Mutations in a minibinder against a bacterial nucleotidyl transferase domain

The starting design is a helical minibinder of 64 residues, directed against a bacterial protein containing a polymerase nucleotidyl transferase domain.

Target: MYKLCRVDIEQSGKIYEQLRELANLLKSEHKVNKVYLYGSFARGDFNEGSDIDLIIVGEFQGKMPQRIKKIFDLTSLPVEPLVYTEAEFEQMKQRPFLKQVLATAKEL

Starting design: SRAEVREFLRSPAGRAYRSALLANGLQDEAREWFVEQGVVDDDEFPSSLEDIDDFFDRLEREEQ

Structure prediction before any mutation:
């Protein structure tokens, strides 16, 4: 198993570039409509131990665990993805968690 | 199945899933999946984050 355990702050520009590339790949090849960055990486106050918080919305089969497995096959970045279908996302937008997150999230 | 869930929880993807669910309080979504996978009945899934965390630890340590 290989994953980045920490983000080097001097390489932060490279990490955002890699995230944009991942988002583009998801949209172009994996039927994803939206990718949101939230948490410390959206705020810019992350440290070397921070995970990269993502919300991914698109067409997916199976439940969230299976969808997360697919994301991990596509990147070595230390992501924490939540992966929703469009129907699920529309329902979950009204719950407190997503309302707060989406208020400050950045779309990639 | 229970074995498939255990294998997932031991994987890096399962670590990320567990961390995200526990950090964001997504217990209802986890319960639905665990019930669907036949790991627990609907009323058997733990309701507190501490109990859910212990439940995941126990599943990961099972030999079967």
């Amino acid at each position: 198993m290989y994953k980045l355990c920490r983000v080097d702050i001097e390489q932060s520009g490279k990490i955002y570039e890699q995230l944009r590339e991942l988002a583009n790949l998801l949209k172009s090849e994996h039927k994803v409509n939206k990718v949101y960055l939230y948490g410390s990486f959206a705020r810019g106050d992350f440290n070397e131990g921070s995970d990269i918080d993502l919300i991914i919305v698109g067409e997916f089969q199976g439940k969230m665990p299976q969808r997360i497995k697919k994301i991990f096959d596509l990147t070595s970045l230390p992501v924490e993805p939540l992966v929703y279908t469009e129907a699920e996302f529309e329902q979950m937008k009204q719950r407190p968690f997503l309302k707060q997150v989406l208020a400050t999230a950045k779309e990639l | 199945s229970r074995a498939e869930v255990r294998e997932f929880l031991r994987s890096p993807a399962g670590r990320a899933y567990r961390s995200a669910l526990l950090a964001n309080g997504l217990q209802d979504e986890a319960r639905e999946w665990f019930v669907e996978q036949g790991v627990v009945d609907d009323d058997e899934f733990p309701s507190s984050l501490e109990d859910i965390d212990d439940f995941f630890d126990r599943l990961e340590r099972e030999e079967q």

All structures and effects on binding described here are computed, not measured.

The binder's second helix provides most of the interface. Its P12, A13, A16 and Y17 cover a largely hydrophobic target helix bearing M64, P65, I68, K69 and F72. Further along, S19 hydrogen-bonds to target E80, A20 rests on target L82, and N24 meets target F97. From the flanking helices, binder F8 and W33 lie against target P65, while W33 and E36 engage target K63, the latter through a salt bridge.

(1) Under A13->I/L21->Y/L26->F, predicted binding is far worse than for the starting design. Binder A13 sits against target I68, K69 and F72, whereas L21 has no stable contact and L26 only grazes target L82. The variant cannot be placed reliably. All three side chains grow, so crowding is plausible, but its source is unresolved.

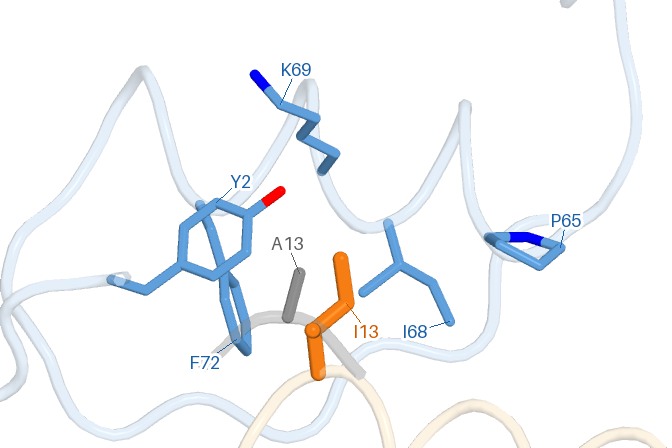
A13->I near target I68, K69 and F72, with the old side chain gray, the new one orange and target residues blue. Here and below, any dashes link polar atoms that lie close in one sampled model; some don't hold up in repeat predictions, and the text doesn't count them.

(2) The A13->L/A16->V/Q37->N variant looks like a far worse binder in the prediction, with no dependable docking position. Both original alanines face target F72, while binder Q37 only brushes target Q66. Branched replacements may hold the helix away from the aromatic ring.

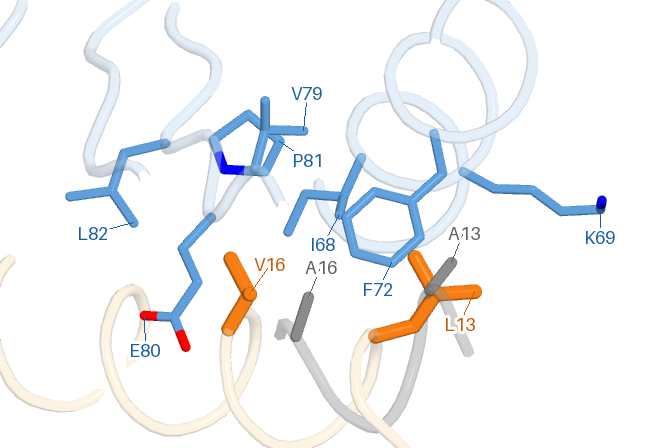
A13->L and A16->V near target I68, F72 and E80.

(3) Against the target, the A13->K variant is predicted to perform worse than the starting design. Its placement is uncertain, but here the loss belongs to one mutation. A long, charged side chain replaces the methyl group beside target I68, K69 and F72, suggesting a site with little room to spare.

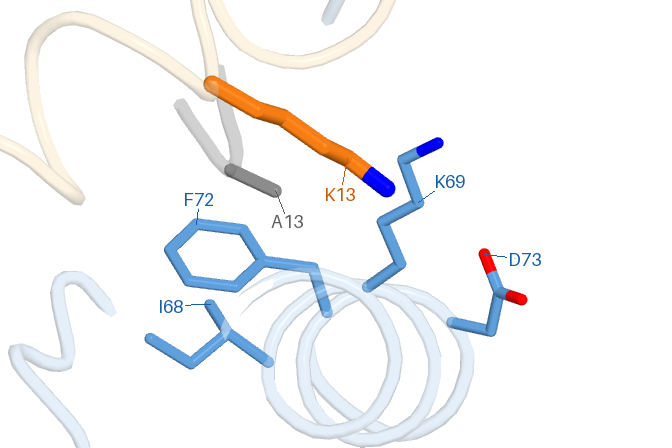
A13->K overlaid on the earlier pose, near target I68, K69 and F72.

(4) The sequence containing E29->D is expected to bind about as tightly as the starting design. Binder E29 has no steady partner, whereas the shorter aspartate lies against target K63 and hydrogen-bonds to the backbone of target M64. Binder A16, N24 and L26 also gain contacts, yet none of this yields a clear advantage, and the mutation is not kept.

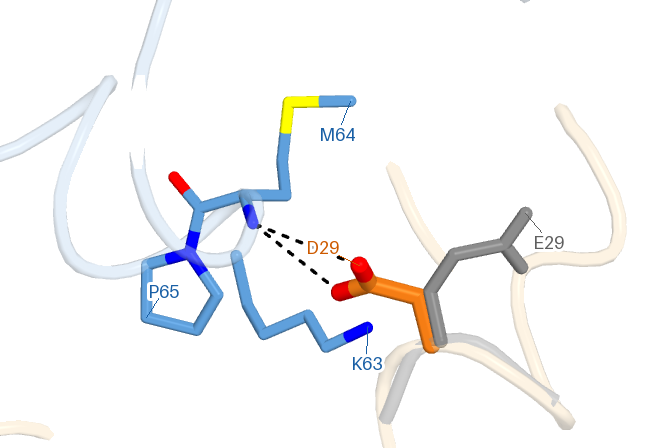
E29->D near target K63 and M64, with the old binder overlaid on the new pose.

(5) Under E36->K, modelled binding is worse. The binder's glutamate forms a salt bridge with target K63, and the variant finds no convincing pose. Reversing the charge probably turns an attraction into a repulsion.

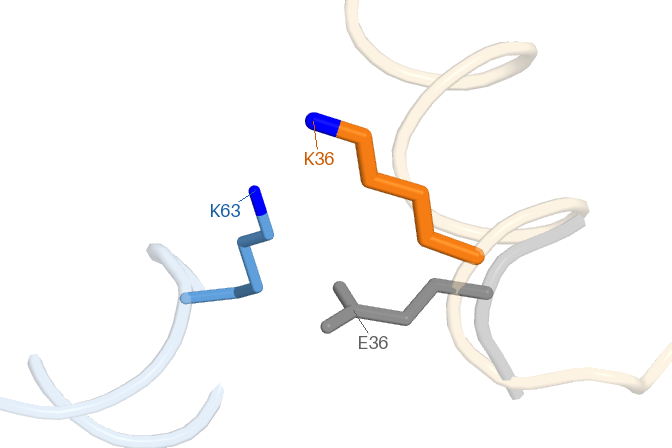
E36->K overlaid on the earlier pose, beside target K63.

(6) The A20->Y/N24->M/W33->H variant is predicted to be a far worse binder than the starting design. The original residues touch target L82, F97 and the K63–P65 stretch, respectively, and no reliable arrangement replaces these contacts. The tyrosine may be too bulky, or the histidine too small to stand in for tryptophan.

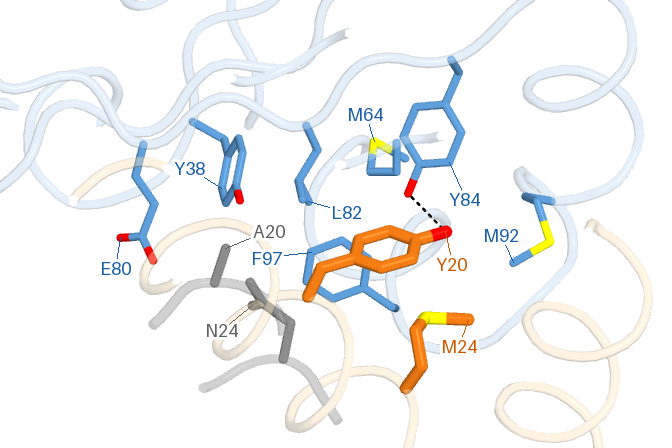
A20->Y and N24->M near target L82, Y84 and F97.

(7) Against the target, F8->G/A13->L/E36->K performs far worse in the calculation, and its binding mode is undefined. It repeats the unfavorable charge reversal, enlarges binder position 13 and removes the ring that covers target P65. Glycine may also loosen the binder's first helix.

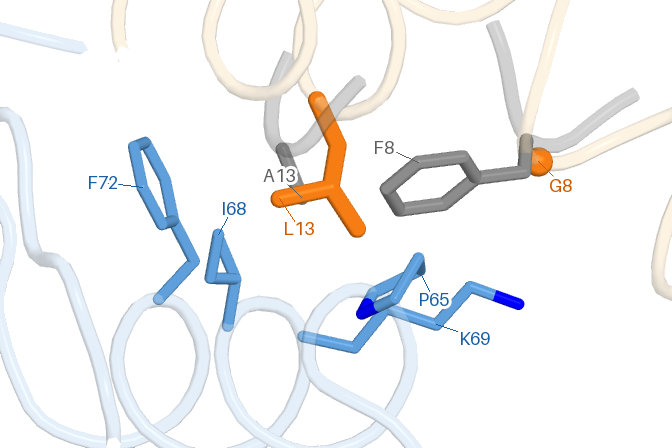
F8->G and A13->L overlaid on the earlier pose, near target P65, I68 and F72.

(8) The sequence containing A13->M/S19->K/N24->K is predicted to bind far more loosely. Long side chains replace the short ones facing target F72, E80 and F97. Lysine might in principle pair with target E80, but no trustworthy complex emerges to show it. The starting design remains the best so far.

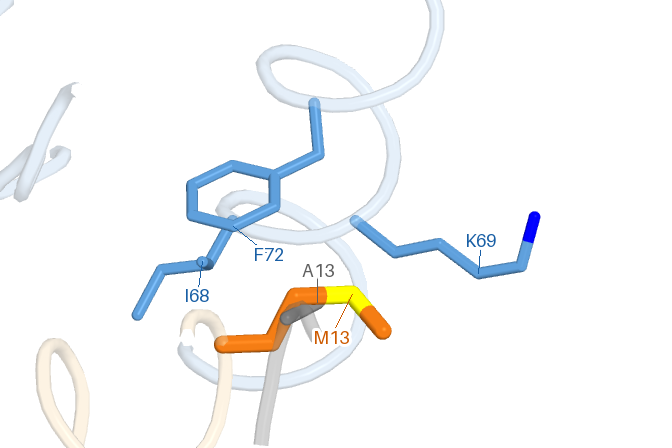
A13->M near target I68, K69 and F72.

(9) Under N24->A, predicted binding is far better. The alanine retains the contact with target F97 and adds one with target L82, while binder E29 now packs against target M92. A small nonpolar group probably fits this hydrophobic patch better than an amide, which is costly to strip of water. This becomes the best design so far.

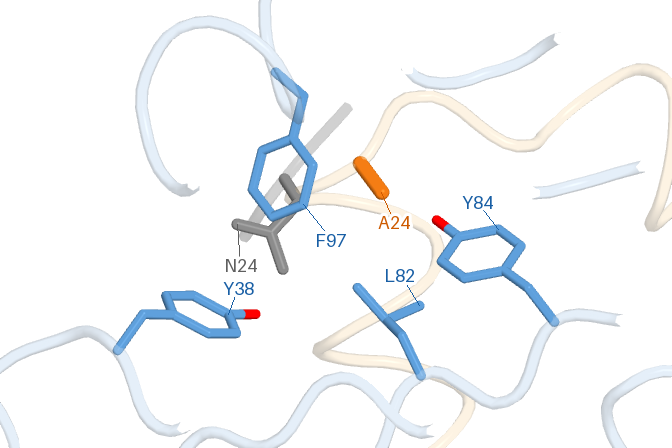
N24->A near target L82, Y84 and F97.

(10) The S19->Y/A20->V/G25->W variant looks, by prediction, like a far worse binder than design 9. Tyrosine lies against target E80 without the serine's hydrogen bond. Valine still touches target E80 and L82 but loses the backbone hydrogen bond to E80, and tryptophan, like the loop glycine, merely skims target R95. Binder E29 leaves target M92 and its salt bridge with target R95 for the backbone of target M64. The lost polar contacts may explain the decline.

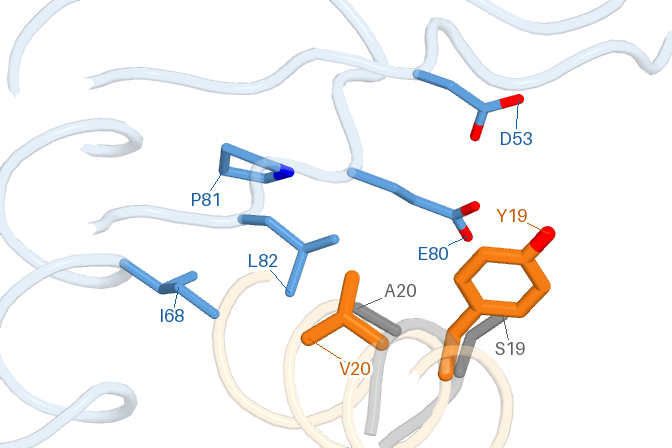
S19->Y and A20->V near target E80, P81 and L82.

(11) Against the target, Y17->D/L26->M/E29->D is expected to perform far worse than design 9, and it has no well-defined pose. Binder Y17 covers target M64, P65 and I68, a nonpolar surface ill suited to aspartate. The other mutations alter the residues touching target M92, one of which, binder E29, also pairs with target R95.

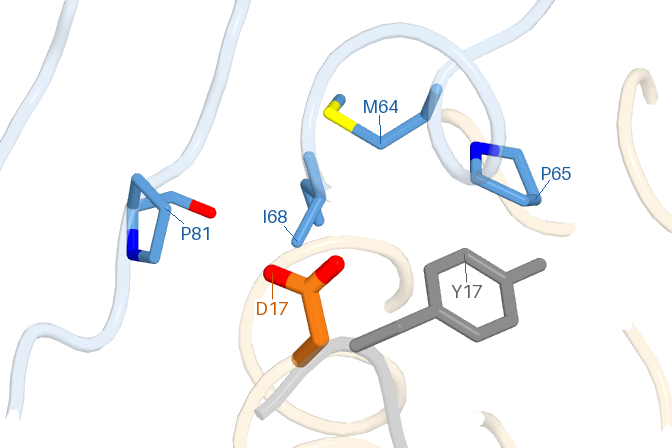
Y17->D overlaid on the earlier pose, near target M64, P65 and I68.

(12) The sequence containing A13->D/A16->G/A24->N binds far more loosely in the model, with no settled position. It undoes the favorable alanine beside target L82 and F97. It also puts a charge next to target F72 and removes the methyl group that touches target F72 and E80, either of which could add to the loss.

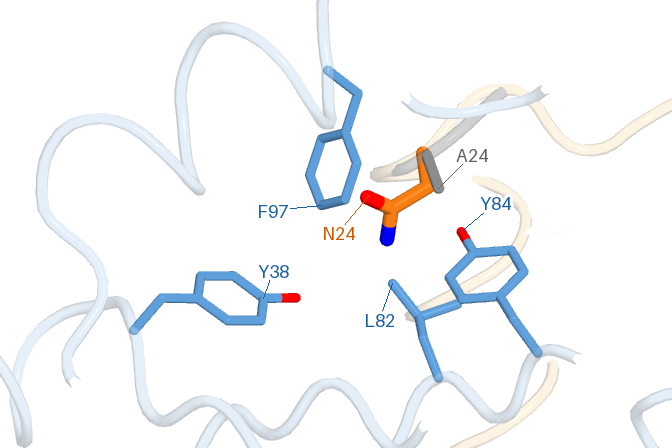
A24->N overlaid on the earlier pose, near target L82 and F97.

(13) Under Y17->L/S19->A/A23->M, computed binding is far worse than for design 9. The binder gives up its aromatic ring over target M64, P65 and I68 and its hydroxyl bond to target E80, while the replaced A23 only just reaches target F97. Without a credible pose, these effects cannot be separated.

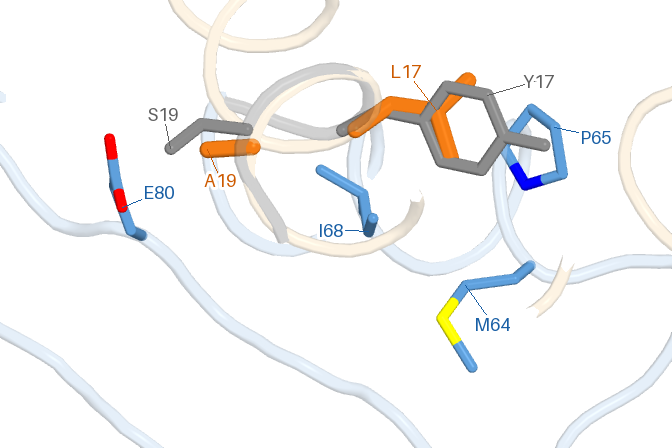
Y17->L and S19->A near target P65, I68 and E80.

(14) The S19->R/A20->L/E32->V variant is predicted to be a better binder than design 9. Arginine replaces the serine's hydrogen bond with salt bridges to target D51 and E80. Leucine loses the backbone hydrogen bond to target E80 but extends the packing on target E80 and L82 to P81. Binder position 32 stays marginal to target K63, while binder E36 regains its salt bridge there. Charge pairing and fuller packing may both contribute, and all three mutations are carried forward.

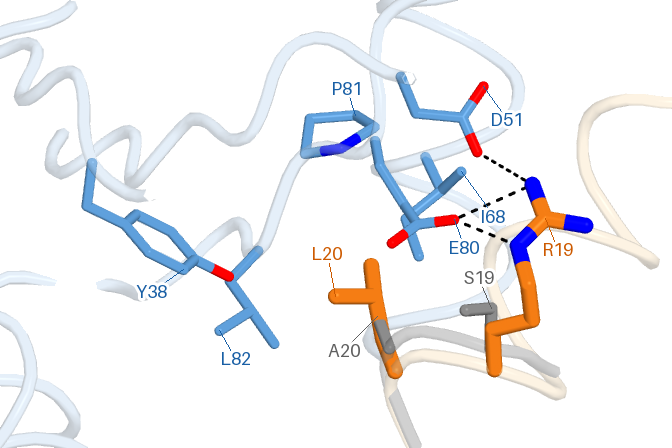
S19->R and A20->L near target D51, E80, P81 and L82.

(15) Against the target, P12->G/L20->I/L26->Q is predicted to perform worse than design 14. Glycine nearly loses the proline's contact with target F72. Isoleucine touches the same target residues as leucine, although binder A24 parts from target L82. Glutamine, replacing a loosely engaged leucine, hydrogen-bonds to target Y84, but this apparently does not offset the lost packing.

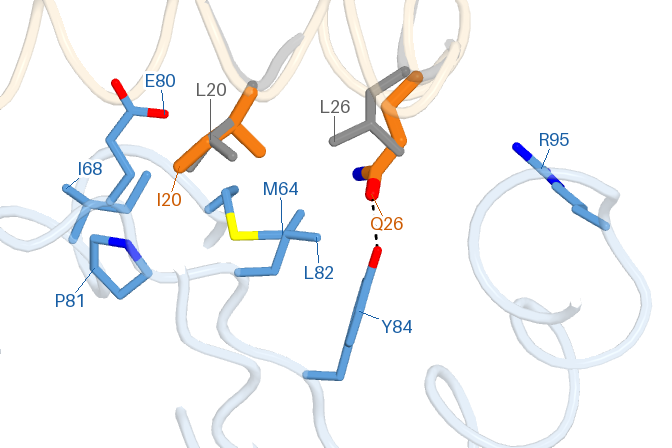
L20->I and L26->Q near target E80, L82 and Y84.

(16) The sequence containing S11->T/L21->V/A23->R is expected to bind more tightly than design 14. Binder positions 11 and 21 have no stable target contact before or after. Where A23 only grazes target F97, arginine forms salt bridges with target D53 and E80, making it the likeliest, though not isolated, cause. Binder L26 also takes over the packing on target M64 from Y17. All three mutations are kept.

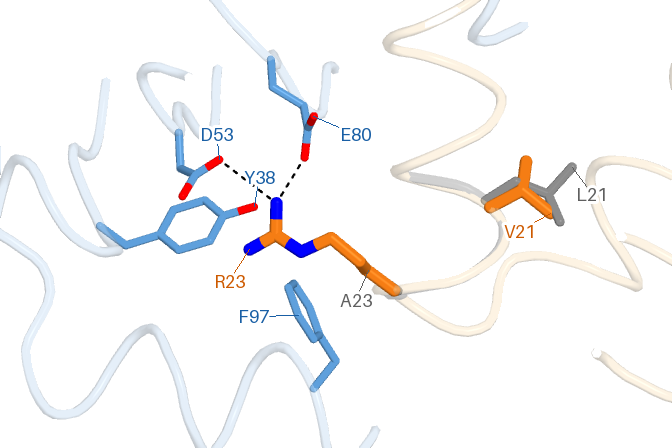
A23->R and L21->V, shown with target D53, E80 and F97.

(17) Under Y17->K/R19->L/E36->D, predicted binding is far worse than for design 16, and the pose is unresolved. Lysine replaces the ring on target P65 and I68, leucine cannot form salt bridges with target D51 and E80, and aspartate shortens the reach toward target K63. Any of these could be responsible.

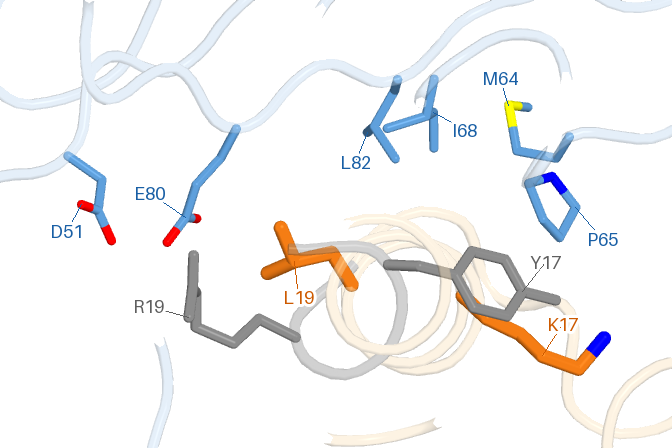
Y17->K and R19->L near target D51, P65, I68 and E80.

The best design overall is design 16, which carries S11->T/S19->R/A20->L/L21->V/A23->R/N24->A/E32->V. Its interface is modelled with confidence, and it is predicted to bind far better than the starting design.

Final design: SRAEVREFLRTPAGRAYRRLVLRAGLQDEARVWFVEQGVVDDDEFPSSLEDIDDFFDRLEREEQ

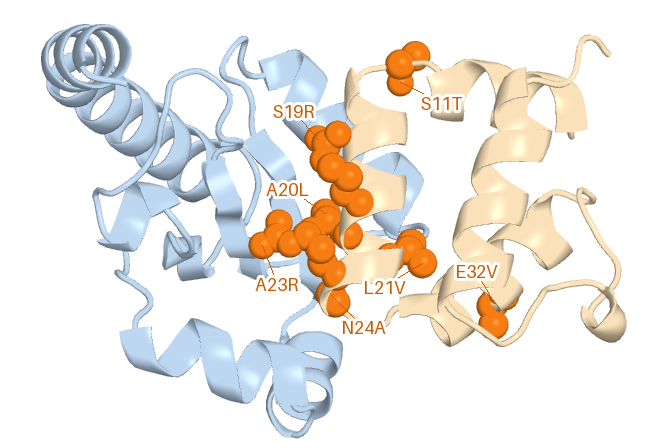
The final complex, with the target pale blue, the binder pale orange and side chains that differ from the start as orange spheres.

The predictions favor a binder whose second helix combines close nonpolar packing with well-placed positive charge. Binder P12, A13 and A16 keep a low profile against target F72, and alanine at position 24 suits target L82 and F97, the clearest gain from a single mutation. Leucine at position 20 covers target E80, P81 and L82, while arginines at 19 and 23 engage the acidic cluster of target D51, D53 and E80, although these three were introduced only alongside other changes. Around this core, the favored design retains aromatic F8, Y17 and W33 on target P65, leucine 26 on target M64, and glutamates 29 and 36 opposite target R95 and K63.

On the same computed evidence, the main things to avoid are a larger or charged side chain at binder position 13, a return to asparagine at 24 and a positive charge at 36. Replacing the aromatic residues also looks risky, though this was tested only in combination. An added hydrogen bond does not by itself ensure better predicted binding.